The target was ribosomal protein uL24 from Pseudomonadota, a component of the large ribosomal subunit. The site was a surface of β-strands and adjoining loops, approached by a helical minibinder of 73 residues.

Target sequence: MKKIRIGDEVVVIAGKDKGKRGTVTAVLNGRDRVLVTNVNMVRKHQKPNPNAGITGGIVDKEMPIHISNVGLYNPQTEKADRVGIKTLEDGRKVRFFKSNNEVVDT

Starting binder: DEEDLEENVDQWIEFLNKYPNPKDGVRKMARYMSNPPELLLLIIKYLLKSKKLSKEIKKVLSELYKKVEKALQ

Modelled complex:
């Protein structure tokens, strides 16, 4: 089970986007990177590709950031937090917030 | 890459299955993946093939697919 997953609210904890909060929209497990809404934005010239439905032009695009630069947002503490993984009595693995041992509800 | 695509599709399945009302989950997905919309269409195409999603969720996904596809021309 991965500690950072699609749909997670995360906070950037380092770099130029430090303090920004966003939602994970993609995971790139081979590089330990994620896409987060409105984080690490660049302007990119996108080539038209009619076969893929791409019209092209200049777009704002989120670029991947390393998972070490984000923390899971803990709504109870209102801060970025570390995530642990524990196994329940039925053998199911769940994530929990390390600061208060609350189960991550995602 | 193909392995990341499969993992991302699986995680979107988990995301959507958390919502008792399929419209709520699909609306959040659409908002989060609004740029680029082409990636959203690709992911929905794979989601519609999945046996892990209810017919109700797939109906809402199909409606979203048509709306986004029409907006792109």
């Amino acid at each position: 089970m991965k500690k950072i997953r699609i749909g997670d609210e995360v906070v950037v904890i380092a770099g130029k986007d430090k303090g920004k909060r966003g939602t994970v929209t993609a995971v790139l497990n081979g590089r330990d990177r994620v896409l987060v809404t409105n984080v690490n934005m660049v302007r990119k010239h996108q080539k038209p590709n009619p076969n893929a439905g791409i019209t092209g032009g200049i777009v704002d695009k989120e670029m991947p950031i390393h998972i070490s630069n984000v923390g899971l947002y803990n709504p109870q503490t209102e801060k970025a937090d570390r995530v642990g993984i524990k196994t329940l009595e039925d053998g199911r693995k769940v994530r929990f917030f390390k600061s208060n041992n609350e189960v991550v509800d995602t | 890459d193909e392995e990341d695509l499969e993992e991302n599709v699986d995680q979107w399945i988990e995301f959507l299955n958390k919502y008792p009302n399929p419209k709520d989950g699909v609306r959040k997905m659409a908002r989060y993946m609004s740029n680029p919309p082409e990636l959203l269409l690709l992911i929905i195409k794979y989601l519609l093939k999945s046996k892990k999603l209810s017919k109700e969720i797939k109906k809402v996904l199909s409606e979203l697919y048509k709306k986004v596809e029409k907006a792109l021309q």

Structures and outcomes were computed rather than measured, with each effect judged by comparing predicted interfaces.

At the start, the binder's first helix lay against target R5 to G7 and parts of the stretch from T25 to N29. Its second helix met target T23, and the following loop and third helix reached target D60 and I54. Each candidate carried two binder edits and was compared with the incumbent, the best design so far.

## Candidate 1: N35L and E38D

Binder loop residue N35 hydrogen-bonded to the backbone of target D60, while E38, in helix 3, rested against target I54. The edits were predicted to diminish binding severely, and no reliable pose emerged. Leucine's side chain cannot hydrogen-bond and aspartate has less reach than glutamate, so either edit could have been responsible.

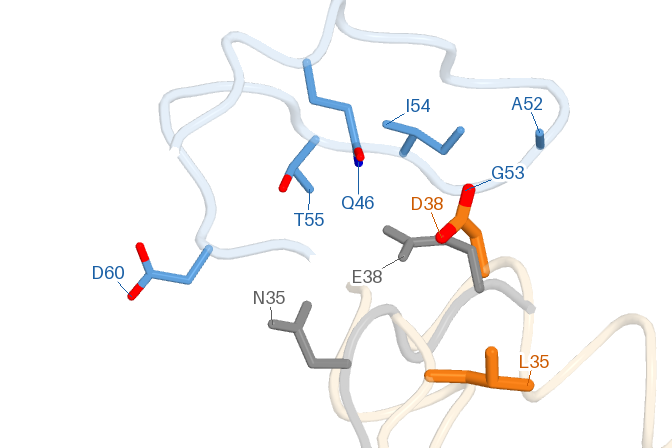
N35L and E38D overlaid on the earlier pose near target I54 and D60, with old side chains gray, new ones orange and target residues blue. In every panel, a dashed line is a polar contact in that particular model; the description keeps to bonds found in a majority of the models.

## Candidate 2: E7W and E14Q

In binder helix 1, E7 grazed target V27 and N29, and E14 formed a salt bridge with target R5. This pair was computed to be highly unfavorable. The binder could not be placed with confidence, perhaps because tryptophan crowded the interface edge while glutamine removed a charge attraction.

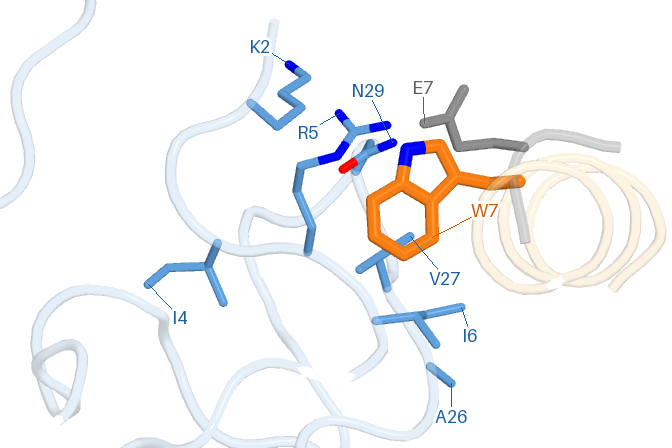
E7W overlaid on the earlier pose near target V27 and N29.

## Candidate 3: Y32I and K55E

Binder Y32, in helix 2, lay against target T23, whereas K55, in helix 4, had no lasting target contact. Predicted binding was essentially unchanged, and the starting design stayed. I32 reached both target T23 and T25, but binder W12 lost its packing on T25, possibly an even trade. E55 remained off the interface.

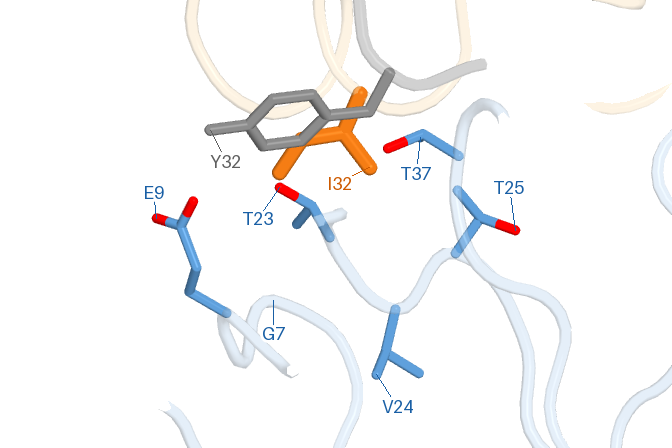
Y32I beside target T23 and T25.

## Candidate 4: I13T and Y32L

Binder I13, in helix 1, made no steady contact, and Y32 leaned on target T23. Together the edits were predicted to boost binding, giving a new incumbent. L32 kept the T23 contact, and binder W12 gained a hydrogen bond to the backbone of target T25. Although T13 did not engage the target, either smaller side chain might have let W12 settle differently.

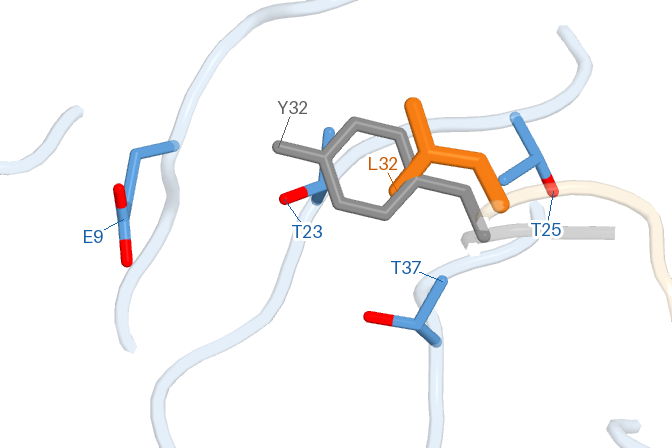
Y32L near target T23 and T25.

## Candidate 5: E7I and E38L

Binder E7 brushed target K2, V27 and N29, and E38 skimmed target A52 and I54. The swap was computed to be strongly unfavorable. The binder shifted, I7 made only glancing contacts, and L38 made no steady ones. Binder D4 and Q11 lost their packing on target L28 and V27, respectively. Hydrophobic side chains at these margins may have encouraged a poorer orientation.

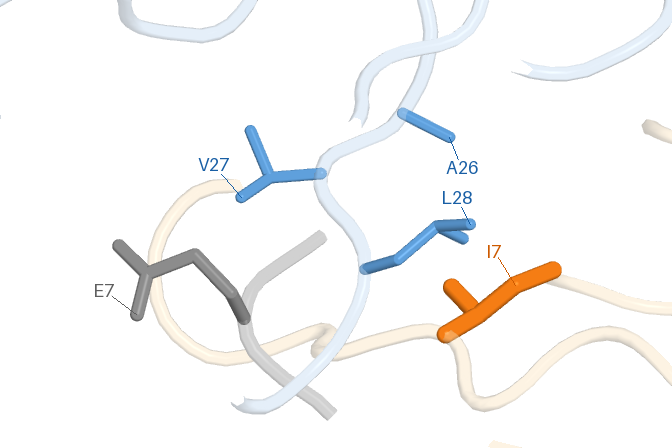
E7I near target A26, V27 and L28, with the old binder overlaid on the new pose.

## Candidate 6: K18E and N35F

Binder K18, in helix 1, had no persistent partner in this incumbent, while N35 bonded to the backbone of target D60. The edits were predicted to diminish binding sharply, leaving no trustworthy pose. Phenylalanine could not supply asparagine's hydrogen bond, though the charge reversal at position 18 may also have mattered.

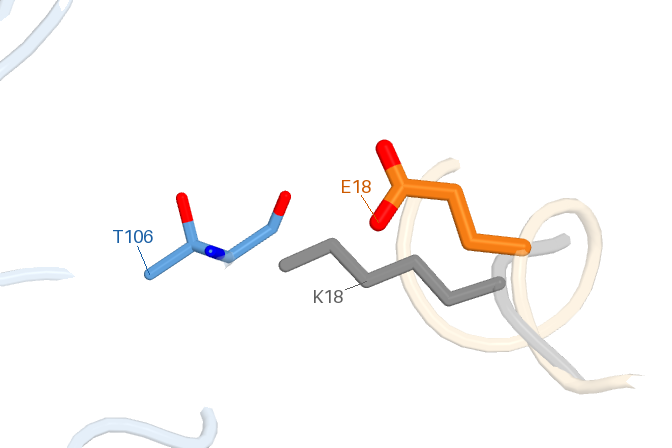
K18E overlaid on the earlier pose near target T106.

## Candidate 7: D4F and Q11N

In binder helix 1, D4 touched target L28 and hydrogen-bonded to the backbone of N29. Binder Q11 nestled against target R5, I6 and V27, bonding to the I6 backbone. Replacing both was computed to be very unfavorable, and the binder's placement became uncertain. Both backbone bonds were probably at risk, since phenylalanine lacks a polar group and asparagine is a carbon shorter than glutamine.

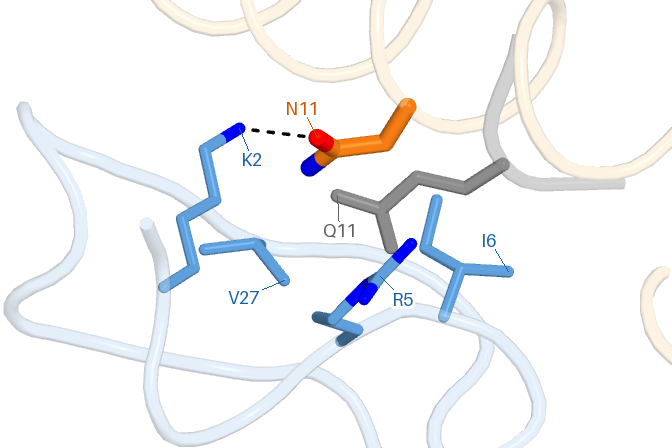
Q11N near target R5, I6 and V27.

## Candidate 8: K18R and L32M

Binder K18 lacked a steady contact, and L32 sat against target T23. The pair was predicted to diminish binding. M32 touched both target T23 and T25, but R18 brought its positive charge close to target R5. Repulsion between the arginines may have outweighed any added packing.

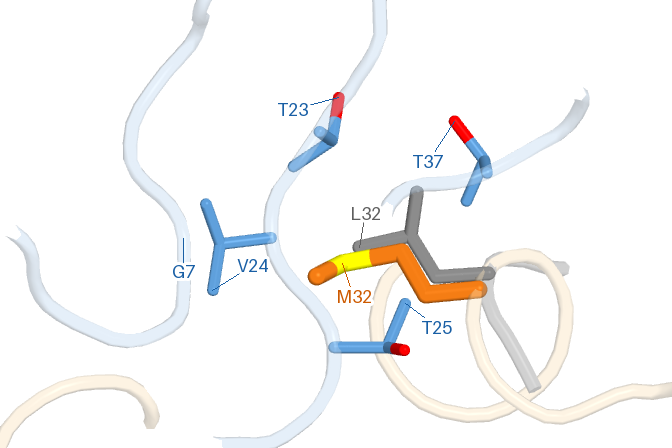
L32M beside target T23 and T25.

## Candidate 9: D4K and E7R

Binder D4 engaged target L28 and the N29 backbone, while E7 lightly touched target K2, V27 and N29. Reversing both charges was computed to be deeply unfavorable, with no dependable pose. Lysine cannot accept a hydrogen bond as aspartate does, and the new positive charges may have been repelled by target K2.

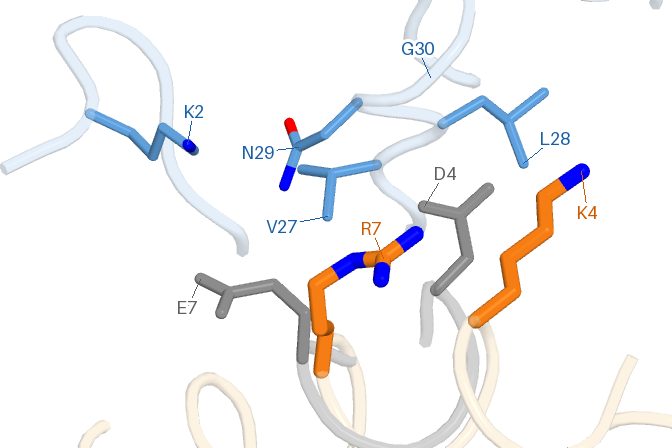
D4K and E7R overlaid on the earlier pose near target K2, L28 and N29.

## Candidate 10: D4H and N35D

Binder D4 and N35 hydrogen-bonded to the backbone at target N29 and D60, respectively. These edits were computed to be unfavorable. H4 still met target L28 but lost the bond, D35 disengaged, and binder W12 lost its bond to target T25. Histidine probably fitted the loop less well, and aspartate, unlike asparagine, could not donate to a backbone carbonyl.

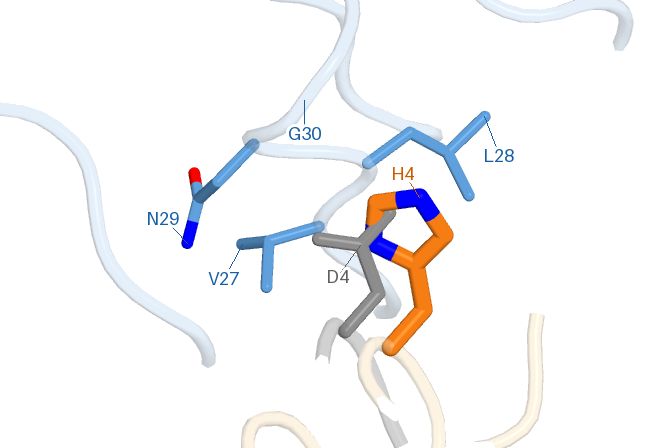
D4H beside target L28, N29 and G30.

## Candidate 11: L32I and P36H

Binder L32 rested on target T23, and loop residue P36 had no regular contact. This combination was predicted to boost binding and became the incumbent. I32 lay against target T23 and T25, with its backbone hydrogen-bonded to T25. H36 fitted against target L35 and E62 and hydrogen-bonded to E62, as did binder N35.

Binder N8 and M33 gained packing on target A26 and T25, respectively, while W12 lost its T25 packing. Histidine plausibly suited this spot by offering a flat ring to leucine and a donor to glutamate, but its share could not be separated from isoleucine's.

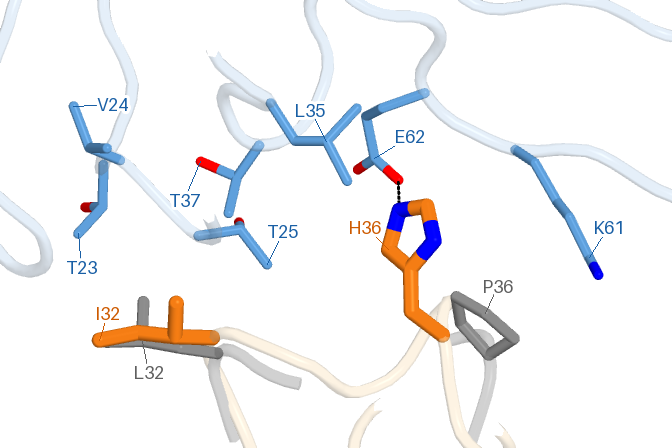
L32I and P36H near target T23, T25, L35 and E62.

## Candidate 12: Y19E and A71K

Neither binder Y19, in a loop, nor A71, in helix 4, had a stable contact with the target. Predicted binding stayed about level, so the incumbent remained. The new side chains were also off the interface, which likely explained their tolerance of charge.

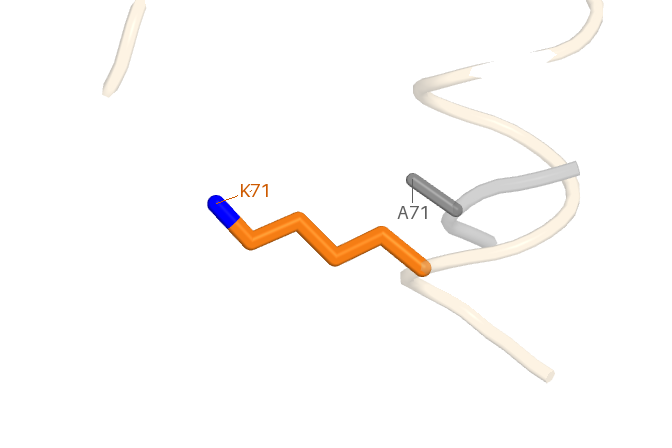
A71K, with no target residue close enough to be drawn.

## Candidate 13: E14G and M33E

Binder E14 paired with target R5, and M33, in helix 2, leaned on target T25. A large drop in binding was predicted. G14 lost the salt bridge, while E33 still touched T25. Binder I32 lost its backbone bond and H36 its packing, although E7 gained a salt bridge with target K2. Glycine may have loosened helix 1, and glutamate may have unsettled the contacts around position 33.

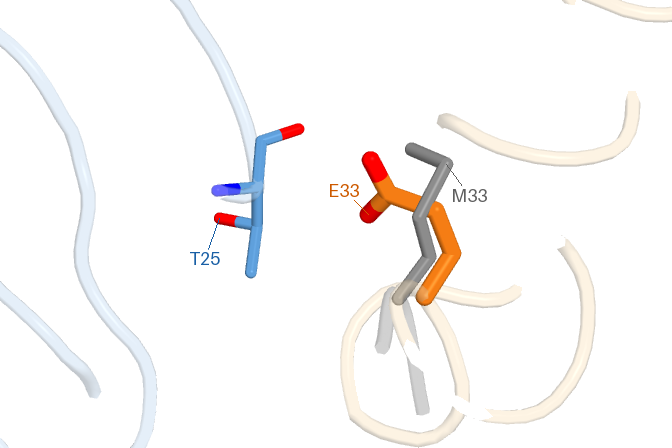
M33E beside target T25.

## Candidate 14: D4E and H36M

Binder D4 touched target L28 and now bonded to the backbone of both N29 and G30. Binder H36 met target L35 and bonded to E62. The edits were computed to be markedly unfavorable. E4 kept only the L28 contact, and M36 lay against target T25 and L35, abandoning E62. The hydrogen bond of binder I32 and the packing of N8 and M33 also disappeared. Keeping the charge at position 4 and the bulk at 36 apparently could not replace well-placed hydrogen bonds.

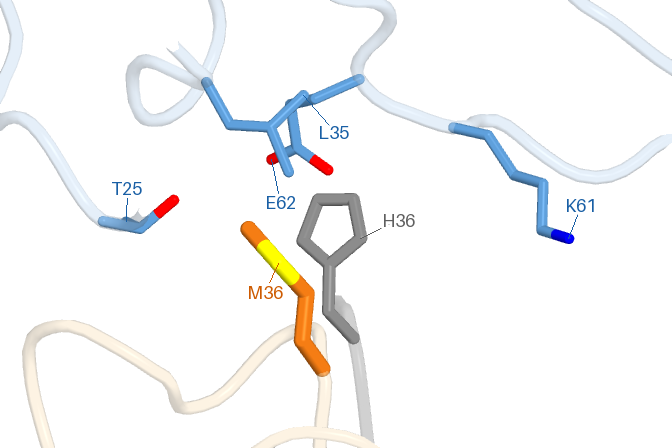
H36M near target T25, L35 and E62.

## Candidate 15: E14Q and F15Y

In binder helix 1, E14 formed its salt bridge with target R5, and F15 covered target G7. The computed effect was roughly neutral, and neither edit was kept. Q14 hydrogen-bonded to R5, and Y15 still covered G7, so both roles seemed preserved. This cast suspicion on E7W in candidate 2, although that involved an earlier incumbent.

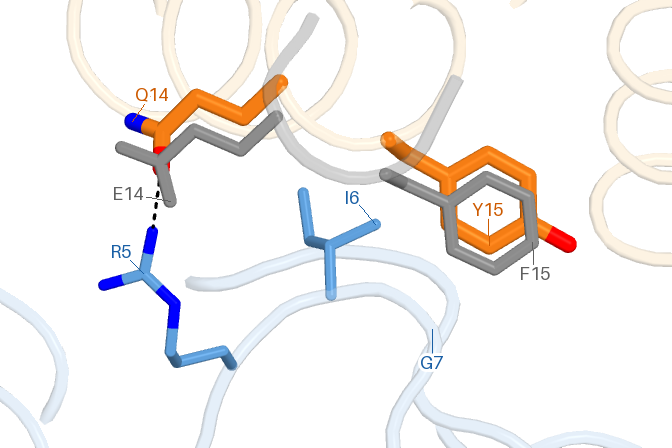
E14Q and F15Y beside target R5, I6 and G7.

## Candidate 16: E7G and N35A

Binder E7 just reached target V27, while N35 lay against target E62 and hydrogen-bonded to it. Trimming both was predicted to diminish binding greatly. G7 had no steady contact, and A35 only grazed target D60 and E62. The missing hydrogen bond was a likely cause, possibly compounded by glycine's weak helix propensity.

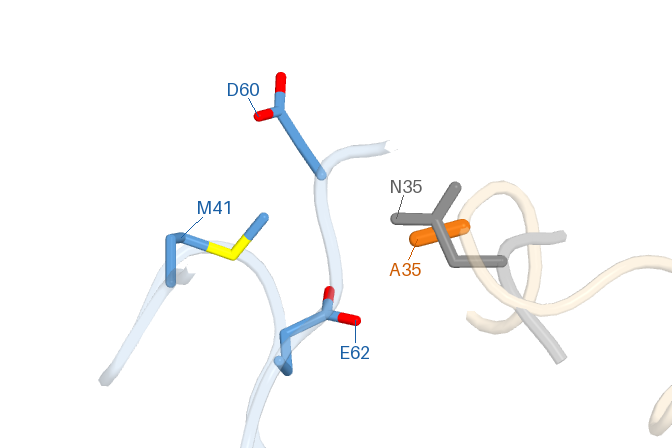
N35A near target M41, D60 and E62.

## Candidate 17: E7V and E14M

Binder E7 made faint contact with target V27, and E14 was paired with target R5. The result was computed to be unfavorable. Neither V7 nor M14 held a target contact. Methionine presumably failed to offer R5 the polar partner that glutamate or glutamine had, though valine may have contributed.

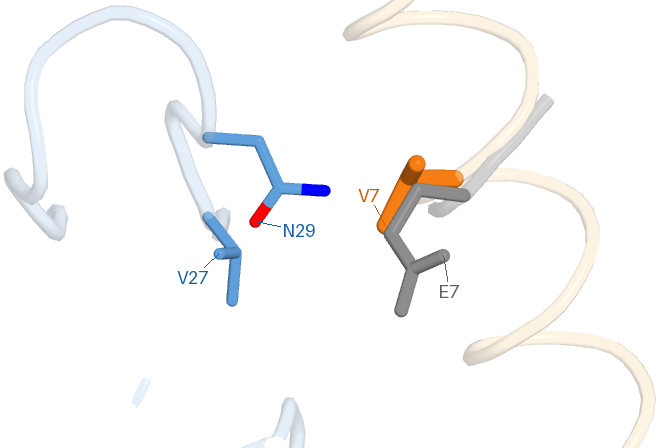
E7V near target V27 and N29.

## Candidate 18: L39Y and I44A

In binder helix 3, L39 skimmed target A26, and I44 had no lasting contact. These edits were predicted to boost binding and were carried forward. Y39 settled against target T25 and A26 and hydrogen-bonded to the T25 backbone. Binder W12 regained its T25 packing, while N8 lost A26 and M33 lost T25. Tyrosine's reach and hydroxyl offered the likeliest explanation, though A44, still off the interface, could have helped indirectly.

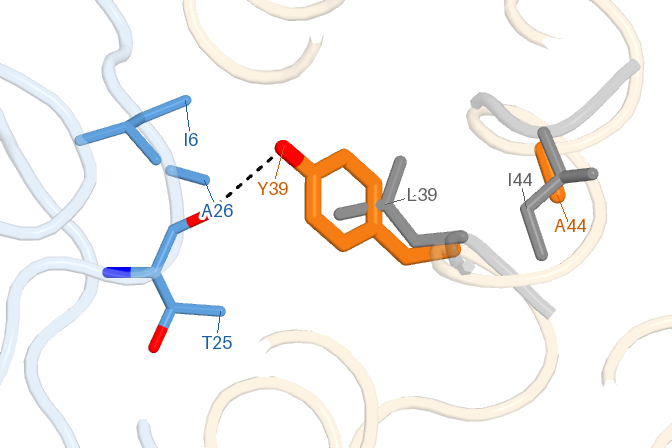
L39Y and I44A, with target I6, T25 and A26.

Candidate 18 was the best design overall, carrying I13T, Y32I, P36H, L39Y and I44A relative to the start. It had a confidently modelled interface and was predicted to bind far better than the starting binder.

Final binder: DEEDLEENVDQWTEFLNKYPNPKDGVRKMARIMSNHPEYLLLIAKYLLKSKKLSKEIKKVLSELYKKVEKALQ

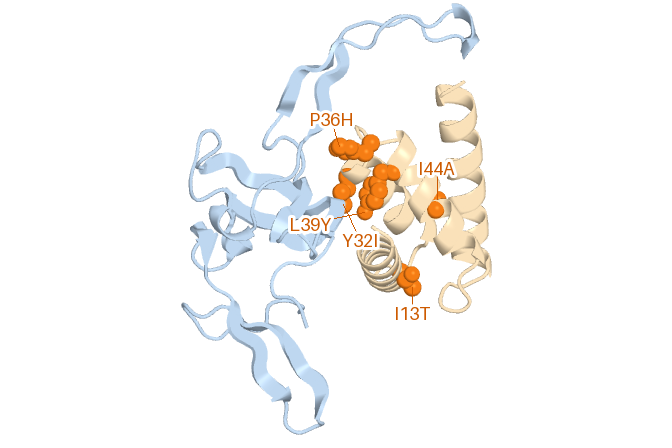
The final complex, with the target pale blue, the binder pale orange and side chains that differ from the start as orange spheres.

The predictions favored a binder that combined close packing with hydrogen bonds to the target's backbone. Along helix 1, this meant a short acceptor, D4, at target N29 and G30, and the amides N8 and Q11 at target V27 and I6. An aromatic residue at binder position 15 covered target G7. Glutamate or glutamine at 14 served target R5, and binder K18 formed a salt bridge with target D105 in the final model.

Target T25 was the hub, surrounded by aliphatic I32 and the hydrogen-bonding aromatics W12 and Y39 of the binder. Nearby, target E62 favored neutral donors, binder N35 and H36, with the histidine ring also meeting target L35.

The predictions argued against positive charge near target R5 or K2, glycine in helix 1, and nonpolar replacements at binder positions 4, 14, 35 and 36. Every candidate that replaced binder E7 also fared worse, despite that residue's light contacts. Because edits always came in pairs, these preferences remained inferences about each position.